# Mutating a minibinder against the thioesterase YigI

The target is the medium/long-chain acyl-CoA thioesterase YigI from Chromobacteriaceae.

Target sequence: MEKPPLLLETVAQAVKVLQESPFAAIWSYQVVEVRPGSVTLALPAQPQFYRPGGIIQGGCLMTLADTAFWLAAMTELGVDAPIVTLEMKTNFLRAAQADVYCRADVMKSGRRVTYGTATISDKAGQVLSHHTLTYLAP

Starting binder sequence: SNEEEGDRASKFKRVFNVVKANVQAVKPGVEAHQIAEFIADTPAYDKIVAAKTDGEFEALEEETVVDTLKEFS

Computed backbone of the complex, before any changes:
Amino acid sequence: MEKPPLLLETVAQAVKVLQESPFAAIWSYQVVEVRPGSVTLALPAQPQFYRPGGIIQGGCLMTLADTAFWLAAMTELGVDAPIVTLEMKTNFLRAAQADVYCRADVMKSGRRVTYGTATISDKAGQVLSHHTLTYLAP
Amino acid sequence: SNEEEGDRASKFKRVFNVVKANVQAVKPGVEAHQIAEFIADTPAYDKIVAAKTDGEFEALEEETVVDTLKEFS
Repeated sequence: MEKPPLLLETVAQAVKVLQESPFAAIWSYQVVEVRPGSVTLALPAQPQFYRPGGIIQGGCLMTLADTAFWLAAMTELGVDAPIVTLEMKTNFLRAAQADVYCRADVMKSGRRVTYGTATISDKAGQVLSHHTLTYLAP
Repeated sequence: SNEEEGDRASKFKRVFNVVKANVQAVKPGVEAHQIAEFIADTPAYDKIVAAKTDGEFEALEEETVVDTLKEFS
């Protein structure tokens, strides 16, 4: 009999997951909120994230979106769920020039496929980029 | 294990990407997550995971394109 998965439920759990993930740990993500099906992360602006022109590199936003949605999926699938990204679609809508905040939401969690969105905004709530994500899970 | 999960994911991604490209060329309103879910929730999934040769993958890709187009017709 298989034990139920340990779901991601709290900010403290999300912080631990980020710290223990070798790739995620190299980023200075702050966990703002964890709810069933939803996680919000902040990425404080740092010099290494900028490209010429004072704009945060688009790859930083894509990585932030994927990480936030990965955590959001764990709220439904469990902290140990072996998740693989199948597709991310990104629309860069406005230049990101300071701290950014990413809210990820699970829209559907099926048997093997989890789908949802990540929206990146500035401090004032202006949307900077929008992402859809599709994961393959066990 | 990570190796088994990576192998499963690579096989699925291979078929999924071919099917997505062909289905969306004909039916551009069908989204990636719809295609992924269809493939993953049908017997195609187990065939994909079991496949080993390029010939097997090519046959599965062809069959799955047809089945996916029928599903979203």

All structures and binding effects here are computed estimates that would take experiments to confirm.

## Helix 1 and the loop around target Pro138

The first mutant changes Arg8 to Lys in the binder's helix 1, and it is predicted to bind more tightly. Arg8 only grazes target Leu136, Ala137 and Pro138, whereas Lys8 rests against Pro138. Binder Tyr45 also gains a contact with that proline. Since the positive charge is retained, the slimmer lysine may simply fit better beside the ring. This mutant becomes the baseline, the best design so far, on which further mutations are made and judged.

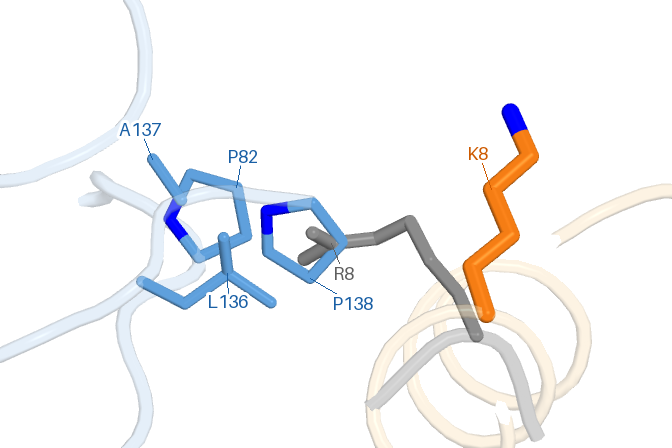
Arg8 to Lys beside target Pro82, Leu136, Ala137 and Pro138, with the old side chain gray, the new one orange and target residues blue. The close-ups each come from a single predicted structure, whose polar contacts are dashed; the description keeps to bonds found in a majority of the models.

Changing Asn22 to Asp, also in helix 1, leaves predicted affinity about the same. Neither side chain keeps a contact with the target, which probably explains why the added negative charge matters so little. The baseline keeps Asn22.

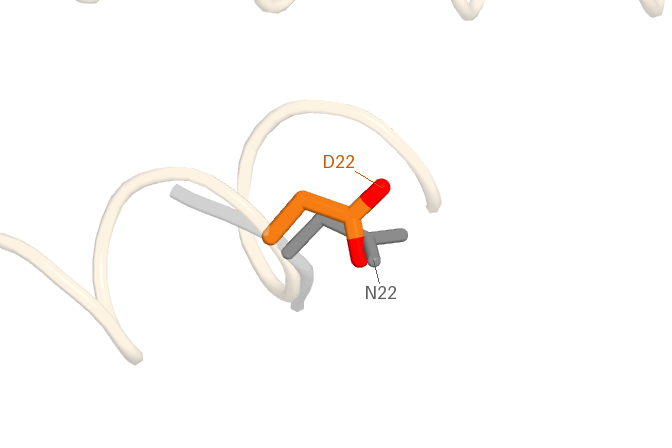
Asn22 to Asp, with no target residue near enough to draw.

## The helices across the target's strands

Lys13 to Met and Lys20 to Ala in helix 1, combined with His33 to Glu in helix 2, rank far worse. In the baseline, Lys13 lies against target Val84 and Leu86, Lys20 forms a salt bridge with target Glu87, and His33 meets target Tyr115 and Thr134. The mutant cannot be placed reliably on the target. Removing two positive charges and adding a negative one may be unfavorable near Glu87, but no single mutation can be blamed.

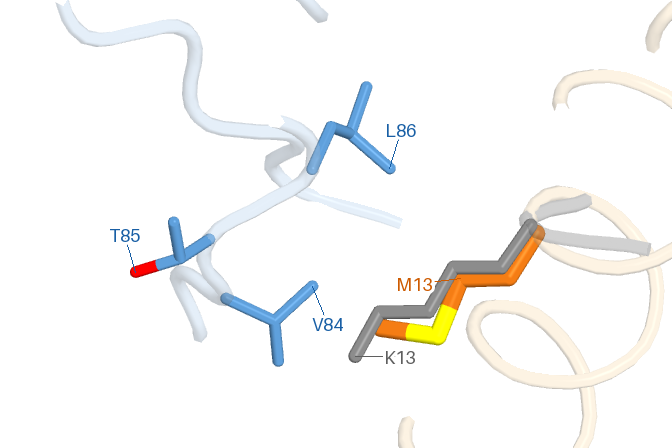
Lys13 to Met, shown with target Val84, Thr85 and Leu86.

With Glu37 to Val and Asp41 to Gln in helix 2, plus Tyr45 to Phe in helix 3, predicted affinity falls sharply. Val37 still touches target Val113 but cannot replace the salt bridge from Glu37 to target Lys108. Gln41 loses the faint contacts of Asp41 with target Arg111 and Arg112, while Phe45 keeps the tyrosine's contacts with target Arg112 and Pro138. The backbone hydrogen bond from binder Ala40 to Arg112 also disappears. Taking two acids away from this basic patch is a plausible cause.

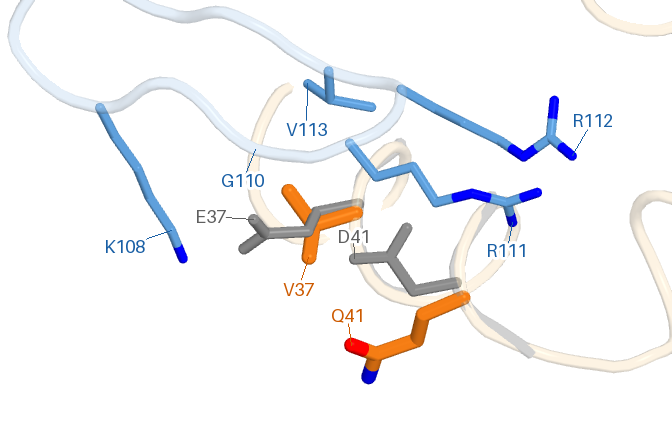
Glu37 to Val and Asp41 to Gln near target Lys108, Arg111, Arg112 and Val113.

The next mutant spans three helices with Phe12 to Asn, Glu37 to Asp and Tyr45 to Leu, and is far inferior by the score. No dependable bound structure emerges. It gives up two aromatic rings, one against target Leu86 and Leu136 and the other against target Arg112 and Pro138, and shortens the acid that reaches target Lys108. Any of these could contribute.

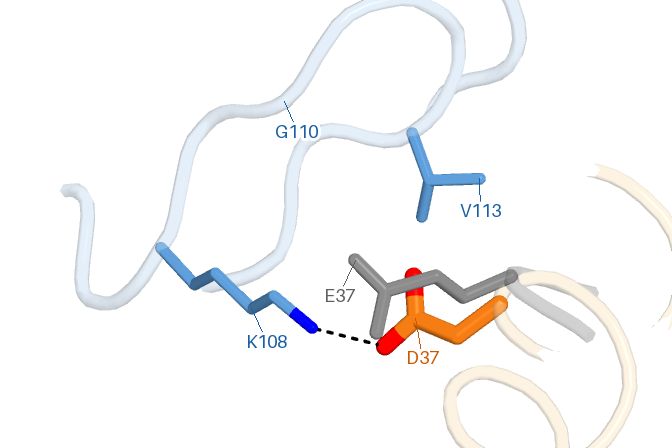
Glu37 to Asp beside target Lys108, Gly110 and Val113.

## Helix 1 beside target Pro82 and Glu87

Glu5 to Met, near the start of helix 1, has an essentially neutral predicted effect. Glu5 touches target Pro82, and Met5 reaches both Pro82 and Pro138. A nonpolar chain suits proline rings, yet the extra contact brings no evident benefit, so Glu5 stays.

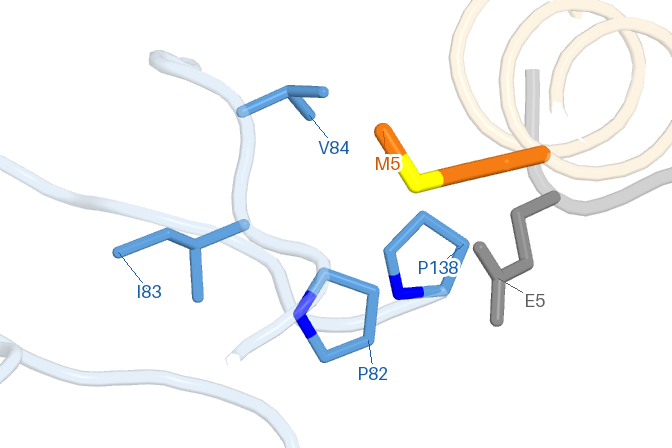
Glu5 to Met among target Pro82, Ile83, Val84 and Pro138.

Farther along the helix, Lys20 to Met ranks about level with the baseline. The salt bridge to target Glu87 is lost, and methionine makes no lasting contact in its place. This ion pair may be worth little, as is common when water competes for both charges. The baseline is unchanged.

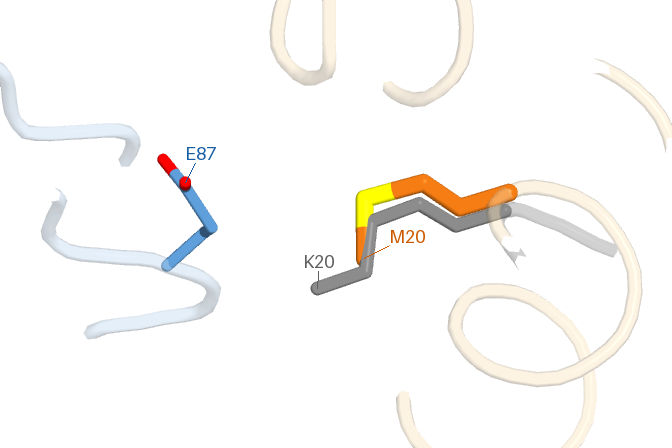
Lys20 to Met, shown with target Glu87.

## The center of the interface, around target Leu86 and Val113

A mutant with Phe12 to Tyr in helix 1 and Ala32 to His and Glu37 to Ile in helix 2 is predicted to bind much more weakly. Tyr12 still meets target Leu86 and Leu136, and His32 adds a hydrogen bond to the existing contact with target Glu87. Ile37 stays against target Lys108 and Val113 but has no charge for the salt bridge. Binder Ala9 also parts from target Val84, and binder His33 from target Thr134, suggesting a shift in fit that the new hydrogen bond does not repay.

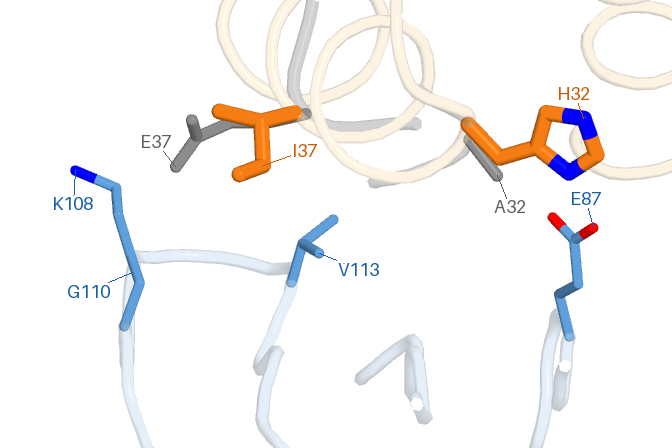
Glu37 to Ile and Ala32 to His with target Glu87, Lys108, Gly110 and Val113.

For Phe12 to Tyr, Ala32 to Leu and Ala36 to Gln together, the predicted effect is strongly negative. In the baseline, these two helix 2 alanines sit against target Glu87 and Val113, respectively. Longer side chains could hold the helix away from the strands, although the mutant's placement is too uncertain to show this, and the hydroxyl added at position 12 may also matter.

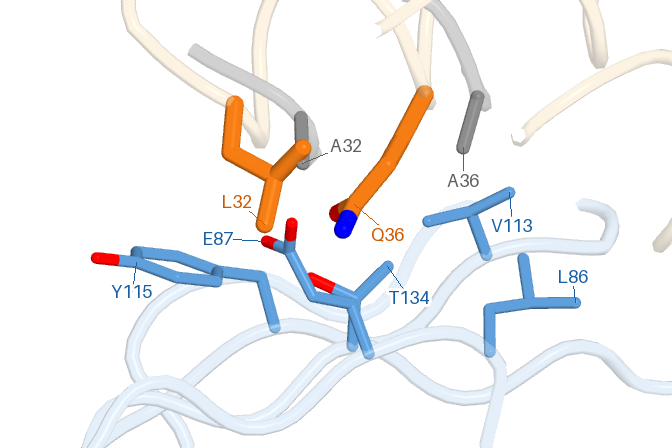
Ala36 to Gln and Ala32 to Leu, laid onto the baseline's pose, with target Leu86, Glu87, Val113, Tyr115 and Thr134.

On its own, Ala36 to Ile ranks far worse. Alanine's methyl group lies against target Val113, and with isoleucine there the binder finds no convincing bound arrangement. A larger hydrophobic residue might seem a natural partner for valine, but the likely reading is that this spot has little room for a branched side chain.

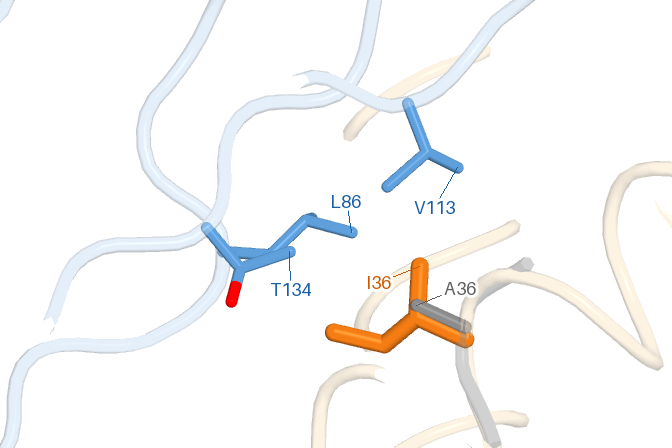
Ala36 to Ile near target Leu86, Val113 and Thr134.

When Lys13 to Phe joins Ala32 to Phe and His33 to Gln, predicted affinity falls steeply. The original residues cover target Val84, Leu86, Glu87, Tyr115 and Thr134, and there is no trustworthy complex from which to read the new contacts. Two added rings may crowd the strands, or the loss of the histidine may be costly.

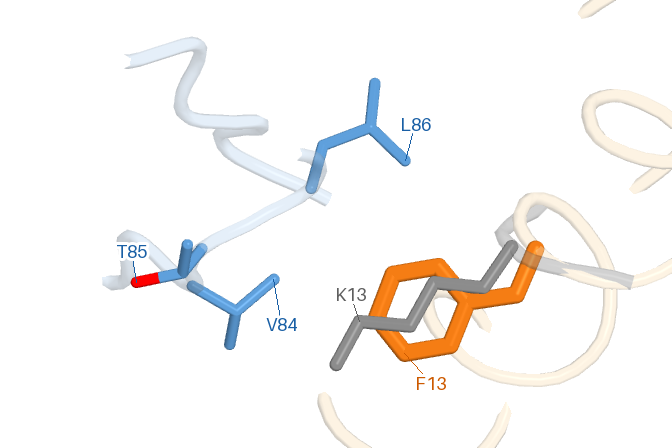
Lys13 to Phe beside target Val84, Thr85 and Leu86.

Combining Ala9 to Tyr and Lys13 to Gln in helix 1 with Ala36 to Ile gives a mutant far inferior by the score. Tyr9 keeps the contact with target Val84, adds Leu86 and hydrogen bonds to the Thr85 backbone, while Gln13 retains only Leu86. Ile36 reaches target Leu86 and Thr134 as well as Val113. However, three neighbors on helix 2 lose contacts: His33 with target Thr134, Glu37 with target Val113, and Ala40 with target Arg112. The larger residues appear to gain their contacts at the expense of the helix's overall seating.

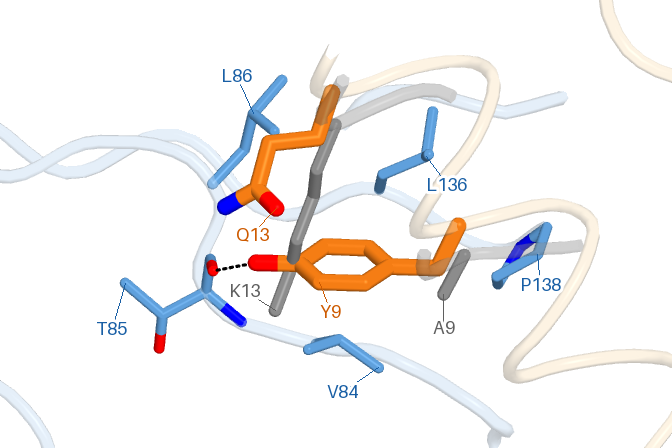
Ala9 to Tyr and Lys13 to Gln with target Val84, Thr85, Leu86, Leu136 and Pro138.

Phe12 to Glu, Phe16 to Leu and Glu37 to Leu yield a mutant predicted to bind far more weakly. Its position on the target is unresolved. Both helix 1 phenylalanines normally lean on target Leu86, so the mutations would put a charge and a smaller side chain at a nonpolar patch, while also removing the acid that pairs with target Lys108. The baseline still carries only Arg8 to Lys.

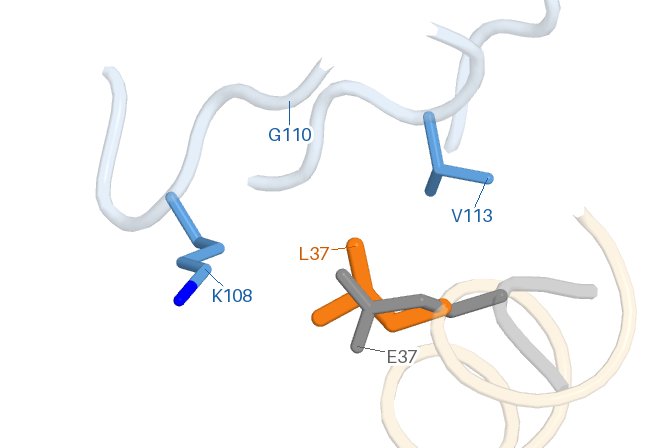
Glu37 to Leu near target Lys108, Gly110 and Val113.

## The rim of the interface and beyond

In helix 4, Val65 to Thr makes no appreciable difference to predicted affinity. Neither residue engages the target, and their similar shapes may make the added hydroxyl easy to accommodate. The mutation is not carried forward.

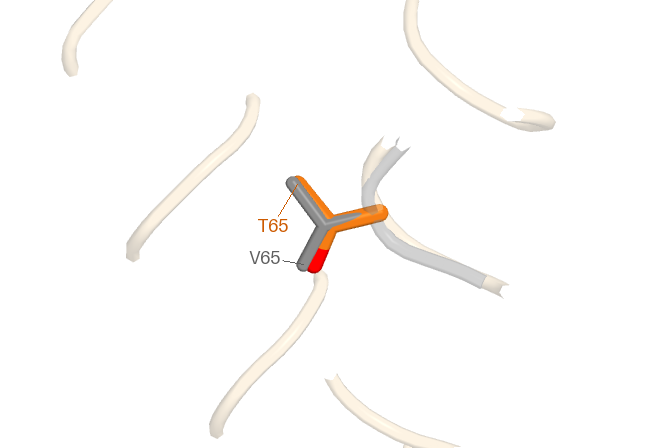
Val65 to Thr, with no target residue close enough to show.

Gly6 to Ala and Lys20 to Met in helix 1 come with Thr42 to Ser in a binder loop, and predicted affinity rises. Positions 6 and 42 make no persistent target contact before or after, and Met20 only brushes target Glu87 where lysine formed a salt bridge. The contacts do not explain the gain. Lys20 to Met alone is neutral, which points to the other mutations or to the combination. Alanine favors a helix more than glycine does, but that contribution is not isolated. All three mutations enter the baseline.

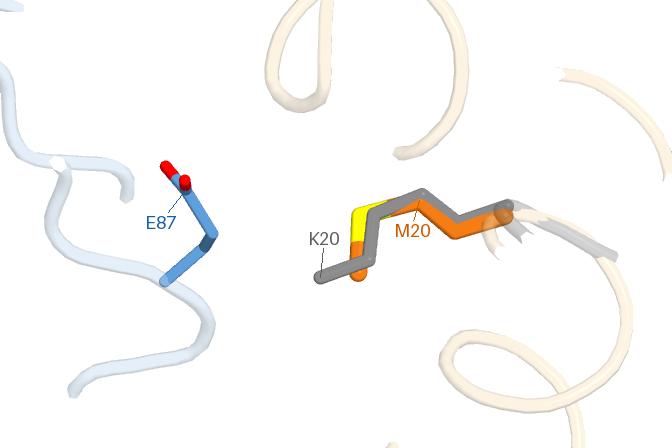
Lys20 to Met opposite target Glu87.

## Along the target strand from Val84 to Glu87

Against this new baseline, Glu5 to Gln and Phe16 to Tyr in helix 1, with Glu31 to Gln in a loop, rank worse. Gln5 preserves the contact with target Pro82, and position 31 still just skims target Tyr115. Tyr16 trades the phenylalanine's contact with target Leu86 for a hydrogen bond to Glu87, and binder Lys13 gains one to the backbone of target Thr85. These bonds may not offset the lost nonpolar packing, though two charges also change. The mutant is set aside.

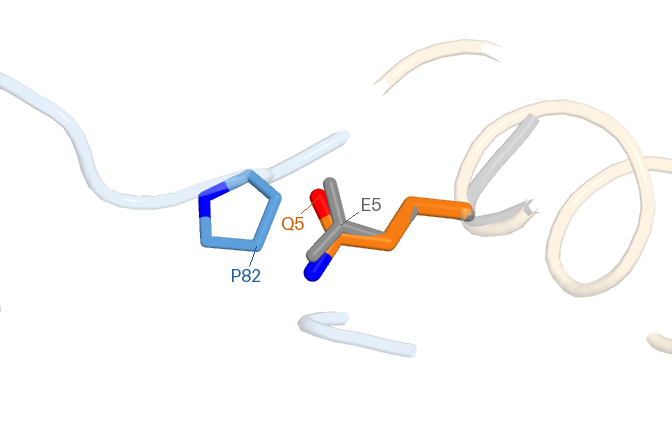
Glu5 to Gln beside target Pro82.

With Lys13 to His, Ala32 to Val and Glu37 to Pro, the predicted effect is negative. His13 hydrogen bonds to the backbone of target Thr85 but gives up the lysine's contacts with Val84 and Leu86. Val32 touches target Thr134 in addition to Glu87, and Pro37 keeps target Val113 while losing Lys108. Elsewhere, binder Asp41 gains a hydrogen bond to the backbone of target Arg112, but binder Phe16 leaves Leu86 and binder His33 leaves Thr134. Lost packing, the missing salt bridge and proline's tendency to disrupt helices could all play a part.

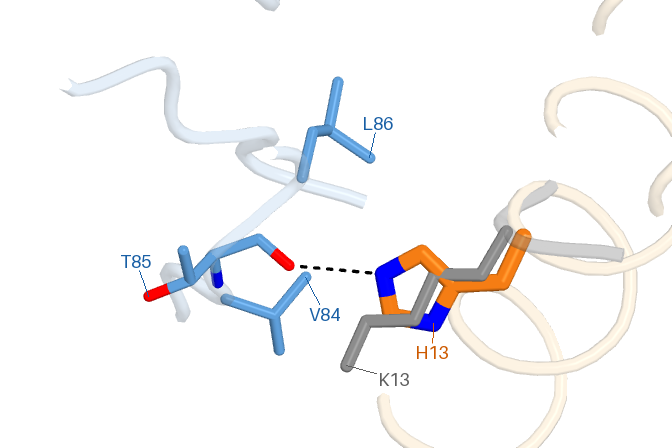
Lys13 to His with target Val84, Thr85 and Leu86.

## The whole interface

The best design overall carries Gly6 to Ala, Arg8 to Lys, Lys20 to Met and Thr42 to Ser. It ranks far better than the starting binder, and its interface is predicted with confidence.

Final binder sequence: SNEEEADKASKFKRVFNVVMANVQAVKPGVEAHQIAEFIADSPAYDKIVAAKTDGEFEALEEETVVDTLKEFS

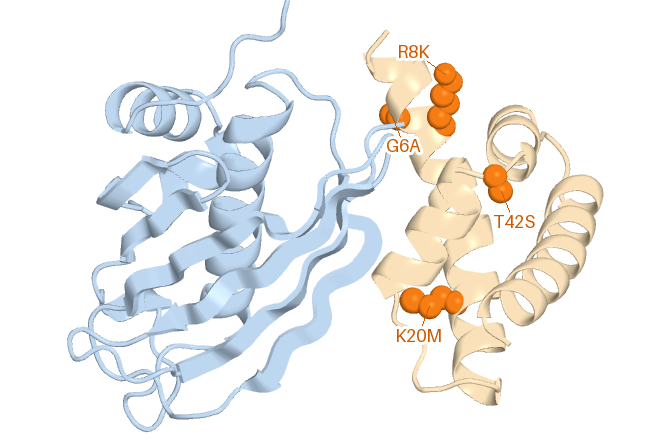
The final complex, with the target pale blue, the binder pale orange and side chains that differ from the start as orange spheres.

The predictions favor a binder that lays two helices closely across YigI's strands. On helix 1, the nonpolar rings of Phe12 and Phe16 cover target Leu86, with Phe12 also reaching Leu136, while Ala9 and Lys13 meet target Val84. Lysine is preferred to arginine at position 8, beside target Pro138.

On helix 2, the favored pattern has small residues at positions 32, 36 and 40, facing target Glu87, Val113 and Arg112. His33 lies against target Tyr115 and Thr134, and Glu37 supplies an acid for target Lys108. From helix 3, Tyr45 sets a ring against target Arg112 and Pro138. Of these preferences, only Lys8 and Ala36 rest on single mutations, and the others are inferred from contacts and combined changes.

Binder positions 5, 20, 22 and 65 tolerate the single substitutions tried, and the salt bridge to target Glu87 appears dispensable. The predictions argue against bulk at position 36 and against combinations that enlarge Ala32 or replace Phe12, Phe16 or Glu37, even when they bring new hydrogen bonds.